# Mutations in a minibinder against a bacterial AAA domain-containing protein

The target is a bacterial AAA domain-containing protein.

Target sequence: MKIENNIIKYYLKNVMFITGTAYAGKSTMAAMLAERYGLMHCGENYHFRFPRELLVRERQPNLCYFDTMKDWQEFLQRTPDEYEKWIFESAREAAEIEVAELISLSQNERVIADTNIPLDLLHEIADYHQVAVMLSPQAMSVENFFDREDAEKTFLREQIMQAEDPACTMENFKACIALVNSKEHYEEYANSGFFTLVREDTTADTKETTLERLAKHFGLTL

Starting binder sequence: DALFLLEQFKIGVSKGDYSKSFRKLFYSFYEKQMKVLERLKKVEDSDDGDEEKEKELRKEASKKFLDFFEEARKFPEDYKQFTKLMGRVFQFGR

The two are predicted to dock like this:
Amino acid sequence: MKIENNIIKYYLKNVMFITGTAYAGKSTMAAMLAERYGLMHCGENYHFRFPRELLVRERQPNLCYFDTMKDWQEFLQRTPDEYEKWIFESAREAAEIEVAELISLSQNERVIADTNIPLDLLHEIADYHQVAVMLSPQAMSVENFFDREDAEKTFLREQIMQAEDPACTMENFKACIALVNSKEHYEEYANSGFFTLVREDTTADTKETTLERLAKHFGLTL
Amino acid sequence: DALFLLEQFKIGVSKGDYSKSFRKLFYSFYEKQMKVLERLKKVEDSDDGDEEKEKELRKEASKKFLDFFEEARKFPEDYKQFTKLMGRVFQFGR
Repeated sequence: MKIENNIIKYYLKNVMFITGTAYAGKSTMAAMLAERYGLMHCGENYHFRFPRELLVRERQPNLCYFDTMKDWQEFLQRTPDEYEKWIFESAREAAEIEVAELISLSQNERVIADTNIPLDLLHEIADYHQVAVMLSPQAMSVENFFDREDAEKTFLREQIMQAEDPACTMENFKACIALVNSKEHYEEYANSGFFTLVREDTTADTKETTLERLAKHFGLTL
Repeated sequence: DALFLLEQFKIGVSKGDYSKSFRKLFYSFYEKQMKVLERLKKVEDSDDGDEEKEKELRKEASKKFLDFFEEARKFPEDYKQFTKLMGRVFQFGR
């Protein structure tokens, strides 16, 4: 059974979406909007409300990748094209979960969501005034991937160093990251047709101005 | 979100088919890592934005994770299962 877009759109009418690139300030702005205007905040982790054990391999194969993966060397040996496909198809699979959760959460309150729902789906399920795209050219930089110490990067570095050819594996992984964050993907956001803000530099005054522009676009007062 | 991700690891370990020895090792790591990550969150949330303290705490958290990995490798089946759990949590937490 499929649910038609006009039905989904009706049930999502109280949801505001922020999407875009890394480094654009999306999560900060979503949190600030939620606090200022009394919105339900759906940050980057809200889809964890759906129990992961209910995923079905035949229906969400990319979200189930780590259940079927042989080992981490298999993960790291994927080509940039395979990695890119996995990332974006995972986002499509997760979008169905996000939509179901947002319908549930928005029936009695307004919601602001920091989302990875694909742009083509956002055009189908939301109106112009409900979607903002936030961009940063800094997102296209691969240089900073390993600069910060965190658990994921520490673990990935260790797995790369255990590969038969660590230098080749690192270069392949960097190519994967570069493709996912390519100029082509940046421009898809920039040319989306949605309300778009570009983050060139960040100060306290810039954050308040950005918040006011988002609030005006979303139709939020007080 | 480091605290949230660590909680997802704990939930996954509690639900999975892990040996008693591995569970003991993991929960010891979890308790110590929670303390470091709680301190990091307090520094991150402070008005002063002490970048050097944040960097120091991130290094400490990474070292504790690496120490855990070194010990965890002594349990090959548990280690394999846990690293798949980590992948699932990292993917789903983005």

Every structure and outcome here is a computed prediction, and none has been measured in the lab.

1. If R73K and G87M are introduced into the binder, binding is predicted to weaken. On helix 3, R73 only grazes target E158 and Q162, whereas lysine forms a salt bridge with E158. On helix 4, methionine rests against target F66 and W72, which G87 hardly reaches. However, binder K84 loses its hydrogen bond to the target M69 backbone, and binder E70 ends up near the like-charged target E158. These costs may outweigh the gains, though neither mutation can be blamed separately.

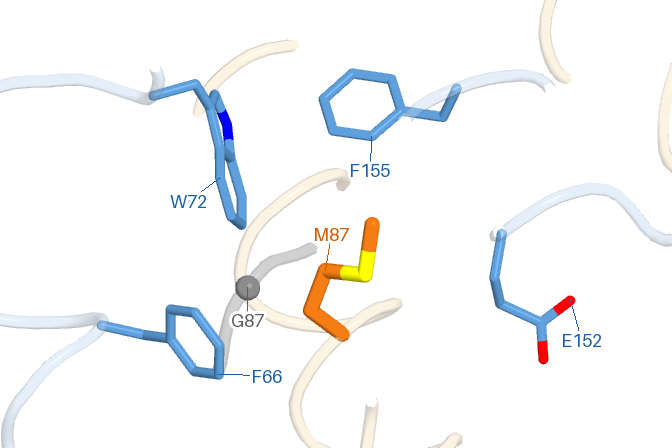
G87M beside target F66, W72, E152 and F155, with the old side chain in gray, the new one in orange and target residues in blue. Throughout, dashed lines are the polar contacts of just the one model drawn; some don't hold up in repeat predictions, and the text doesn't count them.

2. If we introduce K84M, we see steady predicted binding. This helix 4 lysine lies against target M69 and hydrogen-bonds to its backbone. Methionine keeps the packing and gives up the bond, which suggests that the bond alone contributes little. The starting design remains the running best.

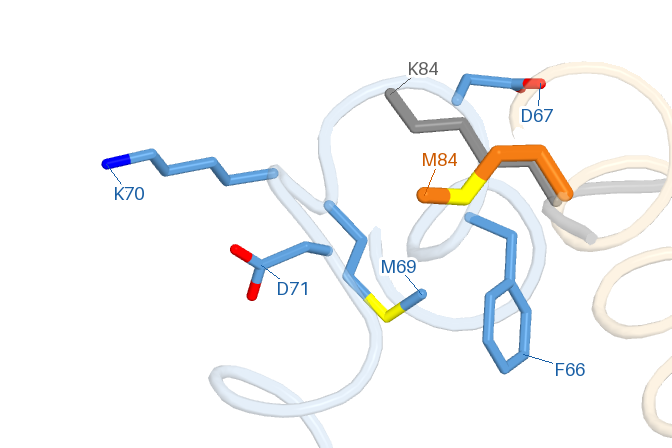
K84M with target F66, D67, M69, K70 and D71.

3. Swapping in Q91F leaves the design a stronger binder in the prediction. Q91, on helix 4, hydrogen-bonds to target S90 and the N62 backbone while touching L63, F66 and W86. Phenylalanine gives up those bonds and settles among target F66, F75 and W86. An aromatic ring probably suits this cluster better than an amide, which is costly to take out of water. Binder R58 also picks up contact with target R148. Q91F is carried forward.

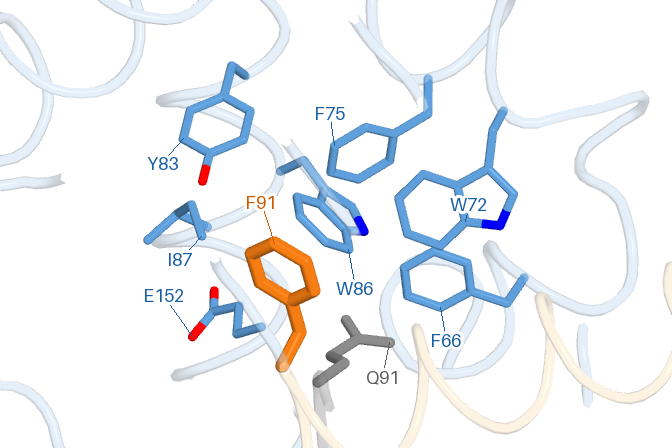
Q91F among target F66, W72, F75, Y83, W86 and I87.

4. Against the running best, R88F with F90L is predicted to be equivalent. On helix 4, R88 forms a salt bridge with target D67 but sits near the positive R52; phenylalanine instead lies against target F50, R52 and L55. Nearby, F90 covers target A151, E152 and F155, while leucine reaches only E152. The binder shifts on the target and trades other contacts too, so gains and losses may cancel. Neither mutation is kept.

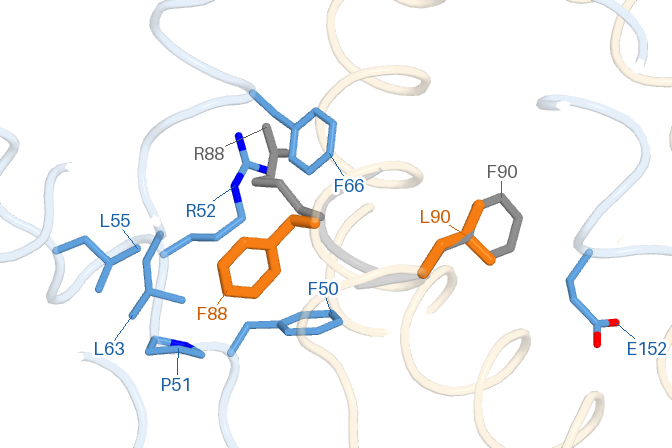
R88F and F90L with target F50, R52, L55, F66 and E152.

5. For T83W, the model expects binding to fall. T83, on helix 4, touches target F155 and makes a backbone hydrogen bond to target W72. Tryptophan spreads across target D71, W72 and F155, but that bond disappears, as do the contacts of binder R58 and S62 with target R148 and E149. The large ring plausibly disturbs how the helices sit.

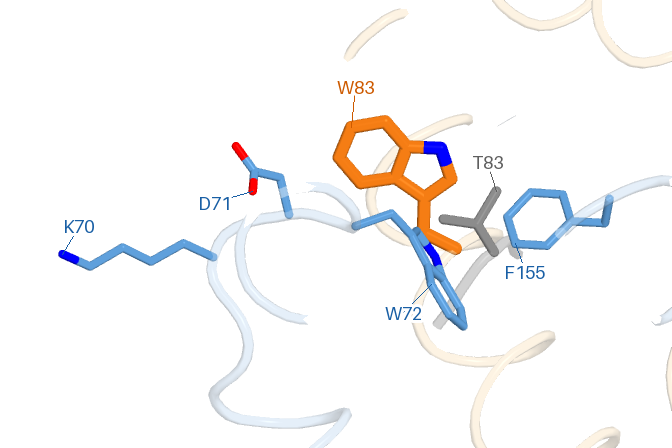
T83W next to target K70, D71, W72 and F155.

6. F4M amounts to a neutral change in predicted binding. F4, on helix 1, leans on target N45 and F48, and methionine merely brushes N45. Elsewhere, binder R94 gains hydrogen bonds to the target backbone at F48 and R49, while binder F92 loses its backbone bond to target H47. Either the ring matters little or the rearrangement compensates. F4 stays.

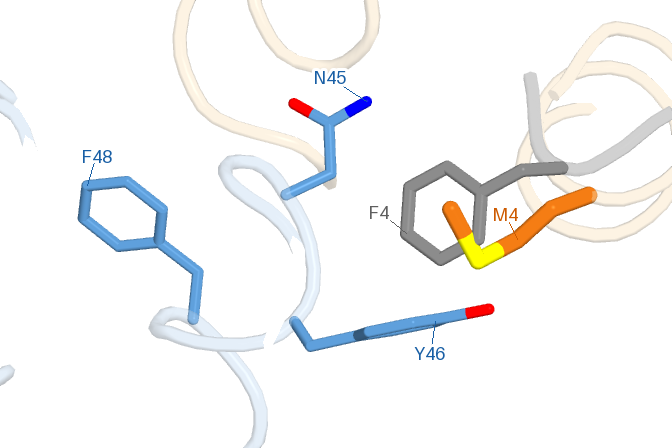
F4M near target N45, Y46 and F48.

7. If Q8V and K84V are introduced, binding is expected to weaken. On helix 1, valine loses the contact Q8 makes with target F48. On helix 4, V84 touches target F66 in place of M69, giving up both the packing and the hydrogen bond there. Since K84M keeps that packing and is tolerated, its loss may matter, but Q8V could equally be responsible.

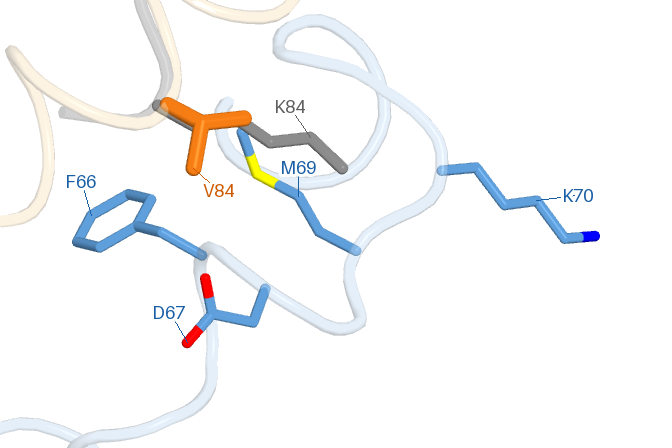
K84V with target F66, D67, M69 and K70.

8. If we introduce E70K and M86A, we see tighter predicted binding. Neither residue at position 70, on helix 3, makes a lasting target contact, although reversing the charge could suit the acidic surface around target E158. On helix 4, alanine still touches target F155, as methionine does, with less bulk. Binder Y79 gains a hydrogen bond to target Q162, while binder S62 loses its bond to target T154. The contacts do not settle which mutation helps, and both are carried forward alongside Q91F.

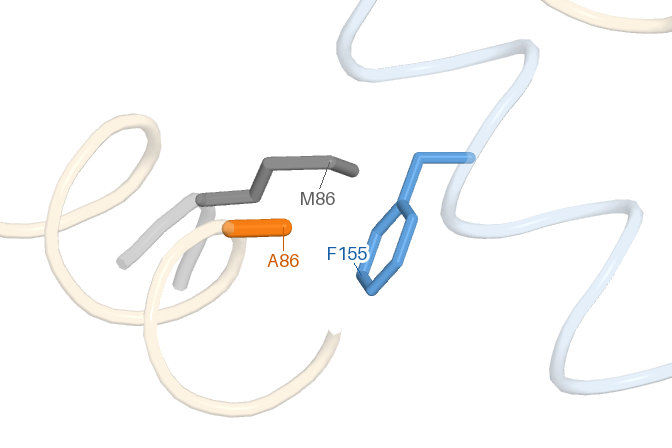
M86A beside target F155.

9. Swapping in F65M and F69R leaves a weaker predicted binder. These helix 3 rings cover a target helix, F65 at A151 and T154, and F69 at F155. Methionine makes no persistent contact, and arginine turns to a salt bridge with target E158. Binder L66 also loses touch with E158, and binder Y79 loses its bond to target Q162. The ion pair apparently cannot repay the lost nonpolar packing.

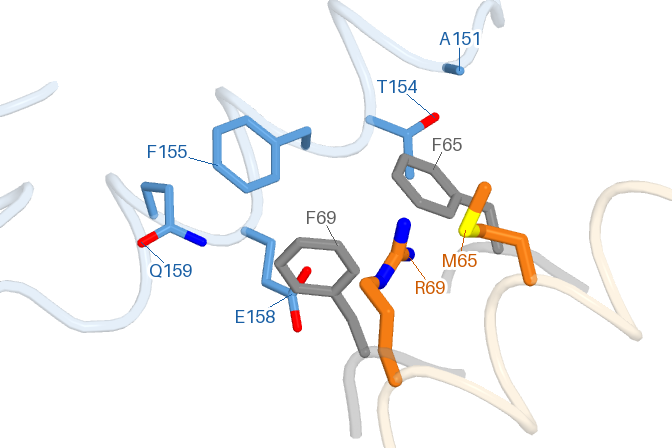
F65M and F69R with target A151, T154, F155, E158 and Q159.

10. Compared with the running best, R73M is computed to bind about equally well. In this background R73 forms a salt bridge with target E158, whereas methionine only skims E158 and Q162. Salt bridges open to water often bring little net energy, which may be the case here. The arginine stays.

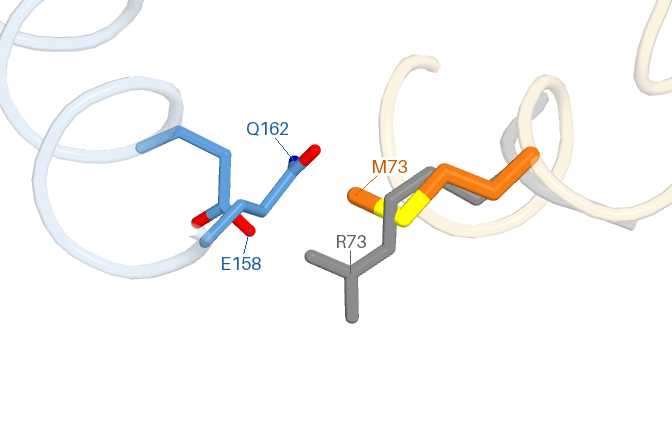
R73M near target E158 and Q162.

11. For F92A with R94L, the model expects binding to hold. F92, late in helix 4, nestles against target L63, F66, W86 and S90, while alanine touches F48. In the binder's terminal loop, R94 hydrogen-bonds to the target backbone at F48 and F50. Leucine moves over to target W86, I87 and S90 and makes a backbone hydrogen bond to N116. It thus covers part of the surface the ring vacates, possibly masking a loss. The pair is not kept.

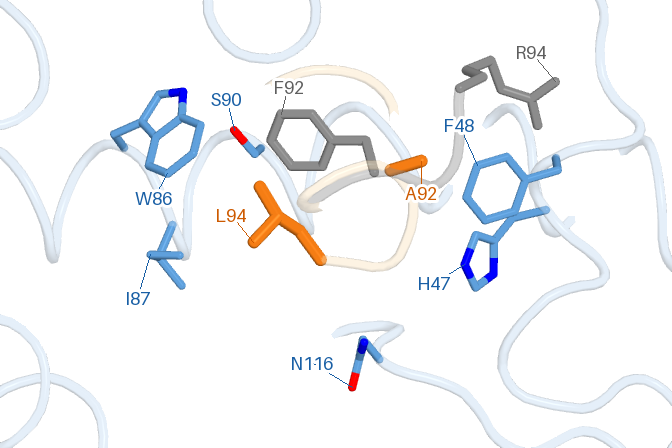
F92A and R94L, with the old binder overlaid on the new pose, among target H47, F48, W86, I87, S90 and N116.

12. R73N comes out as a neutral change in the prediction. The short asparagine loses the salt bridge to target E158 and finds no stable partner. As with methionine, this suggests that the bridge is dispensable, and the running best is unchanged.

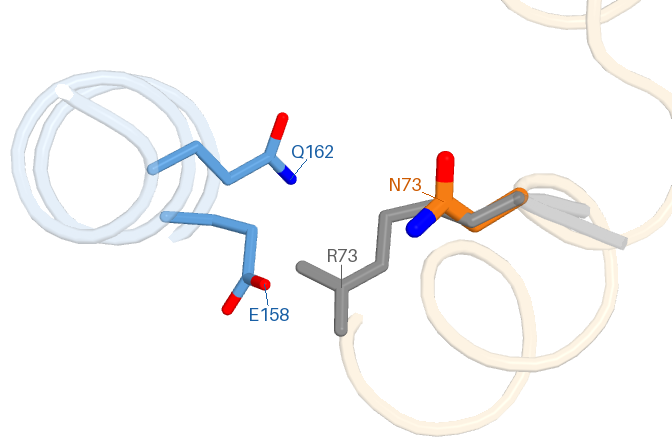
R73N with target E158 and Q162.

13. If K15N and R94E are introduced, predicted binding stays about the same. On helix 1, asparagine drops the salt bridge K15 makes with target E53. At the binder's end, glutamate exchanges the arginine's hydrogen bonds to the target backbone for a salt bridge with target R52. The changes may offset each other, or each may be small. Neither is retained.

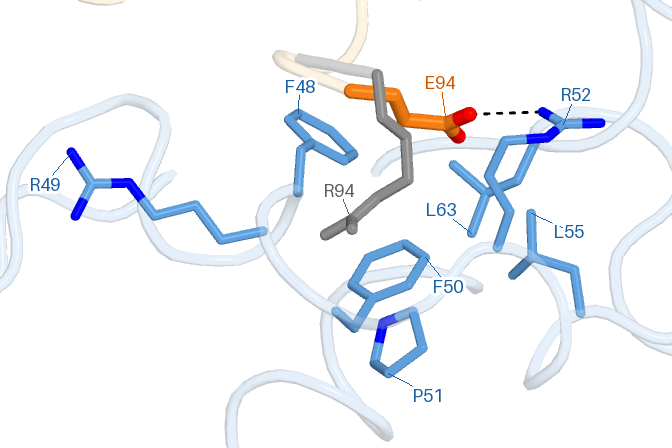
R94E beside target F48, R49, F50, P51 and R52.

14. If we introduce S62H, modelled binding is steady. S62, on helix 3, makes only glancing contact with target E149, D150 and T154. Histidine lies against E149 and T154 and hydrogen-bonds to the latter, while the bridge from binder R73 to target E158 is lost. There seems to be room for a larger residue but no net reward, so serine stays.

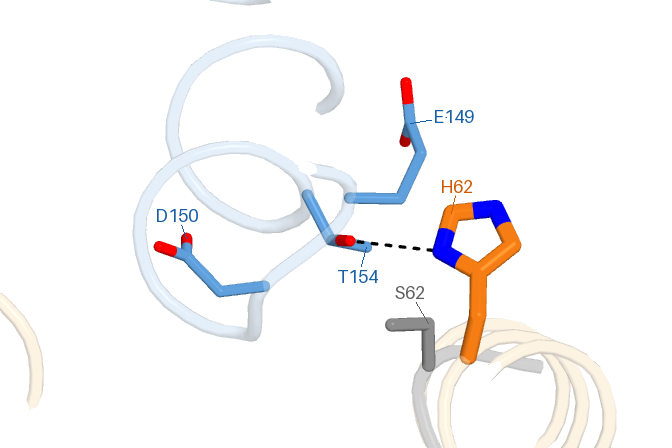
S62H with target E149, D150 and T154.

15. Set against the running best, F69L is predicted to bind better. On helix 3, phenylalanine contacts target F155, whereas leucine fits against both F155 and E158. The branched side chain probably follows this surface more closely, meeting the ring and the nonpolar stem of the glutamate. Unlike the arginine tried here, it preserves the hydrophobic contact with F155. F69L is carried forward.

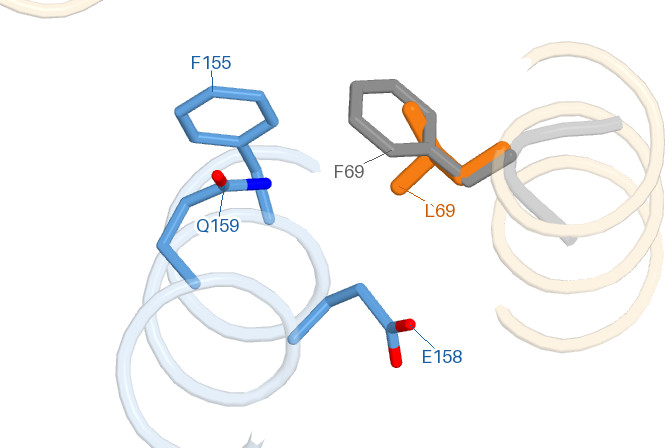
F69L beside target F155, E158 and Q159.

16. For T83H, the model expects binding to fall. Histidine keeps the threonine's backbone hydrogen bond to target W72 and its packing with W72 and F155. The losses are nearby: binder L69 comes off target E158, R73 off target Q162, and Y79 loses its bond to target Q159. Binder R58 also approaches the like-charged target R148. As with tryptophan, extra bulk here seems to unsettle other contacts.

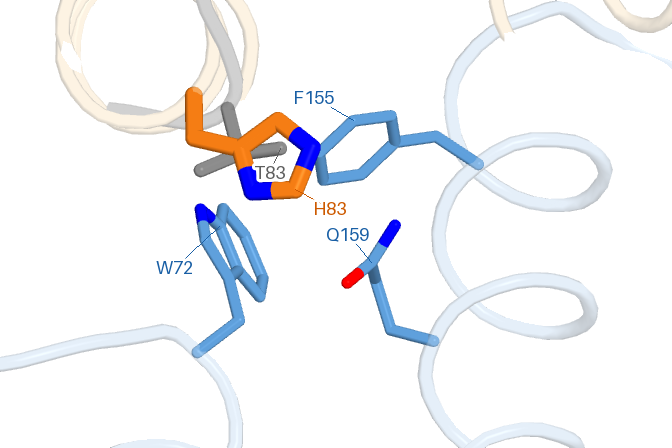
T83H with target W72, F155 and Q159.

17. Swapping in R94Y leaves an equally good predicted binder. Arginine hydrogen-bonds to the target backbone at F48 and F50 and lies along F48, P51 and R52. Tyrosine loses those bonds and rests on target F48, R52 and L55. The chain end appears able to accommodate quite different chemistries, and R94 is retained.

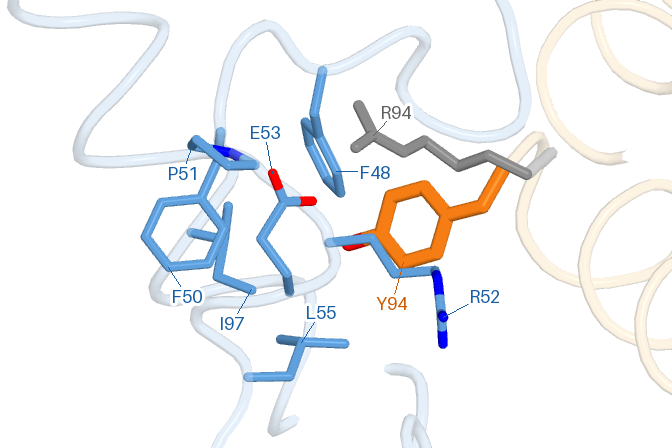
R94Y among target F48, F50, P51, R52 and L55.

The best design overall is mutant 15, which carries E70K, F69L, M86A and Q91F and is predicted to bind far better than the start.

Final binder sequence: DALFLLEQFKIGVSKGDYSKSFRKLFYSFYEKQMKVLERLKKVEDSDDGDEEKEKELRKEASKKFLDFLKEARKFPEDYKQFTKLAGRVFFFGR

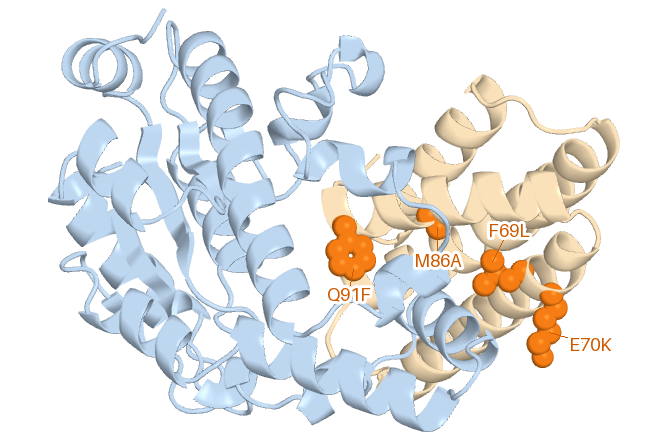
The whole final complex, with the target in pale blue, the binder in pale orange and the side chains that differ from the start as orange spheres.

Against this target, the predictions favor well-fitted hydrophobic side chains on binder helices 3 and 4. Position 91 prefers phenylalanine to glutamine among target F66, F75, W86 and I87, with binder F92 alongside. Around target A151, T154 and F155, the binder supplies F65, L66, L69, A86 and F90, and leucine is favored over phenylalanine at 69. Alanine at 86 and lysine at 70 are supported only as a pair. Position 83 favors the compact threonine against target W72 and F155, with binder Y79 nearby hydrogen-bonding to target Q159 and Q162.

Binder positions 4, 62, 73 and 94 each tolerate substitution in the predictions, and 84 accepts methionine, which keeps contact with target M69. The changes to avoid are bulky rings at 83 and giving up the nonpolar packing of 65 and 69 together, as well as the pairs R73K with G87M and Q8V with K84V. No mutant that adds a salt bridge improves predicted binding, so the predictions favor a close nonpolar fit over extra charge pairing.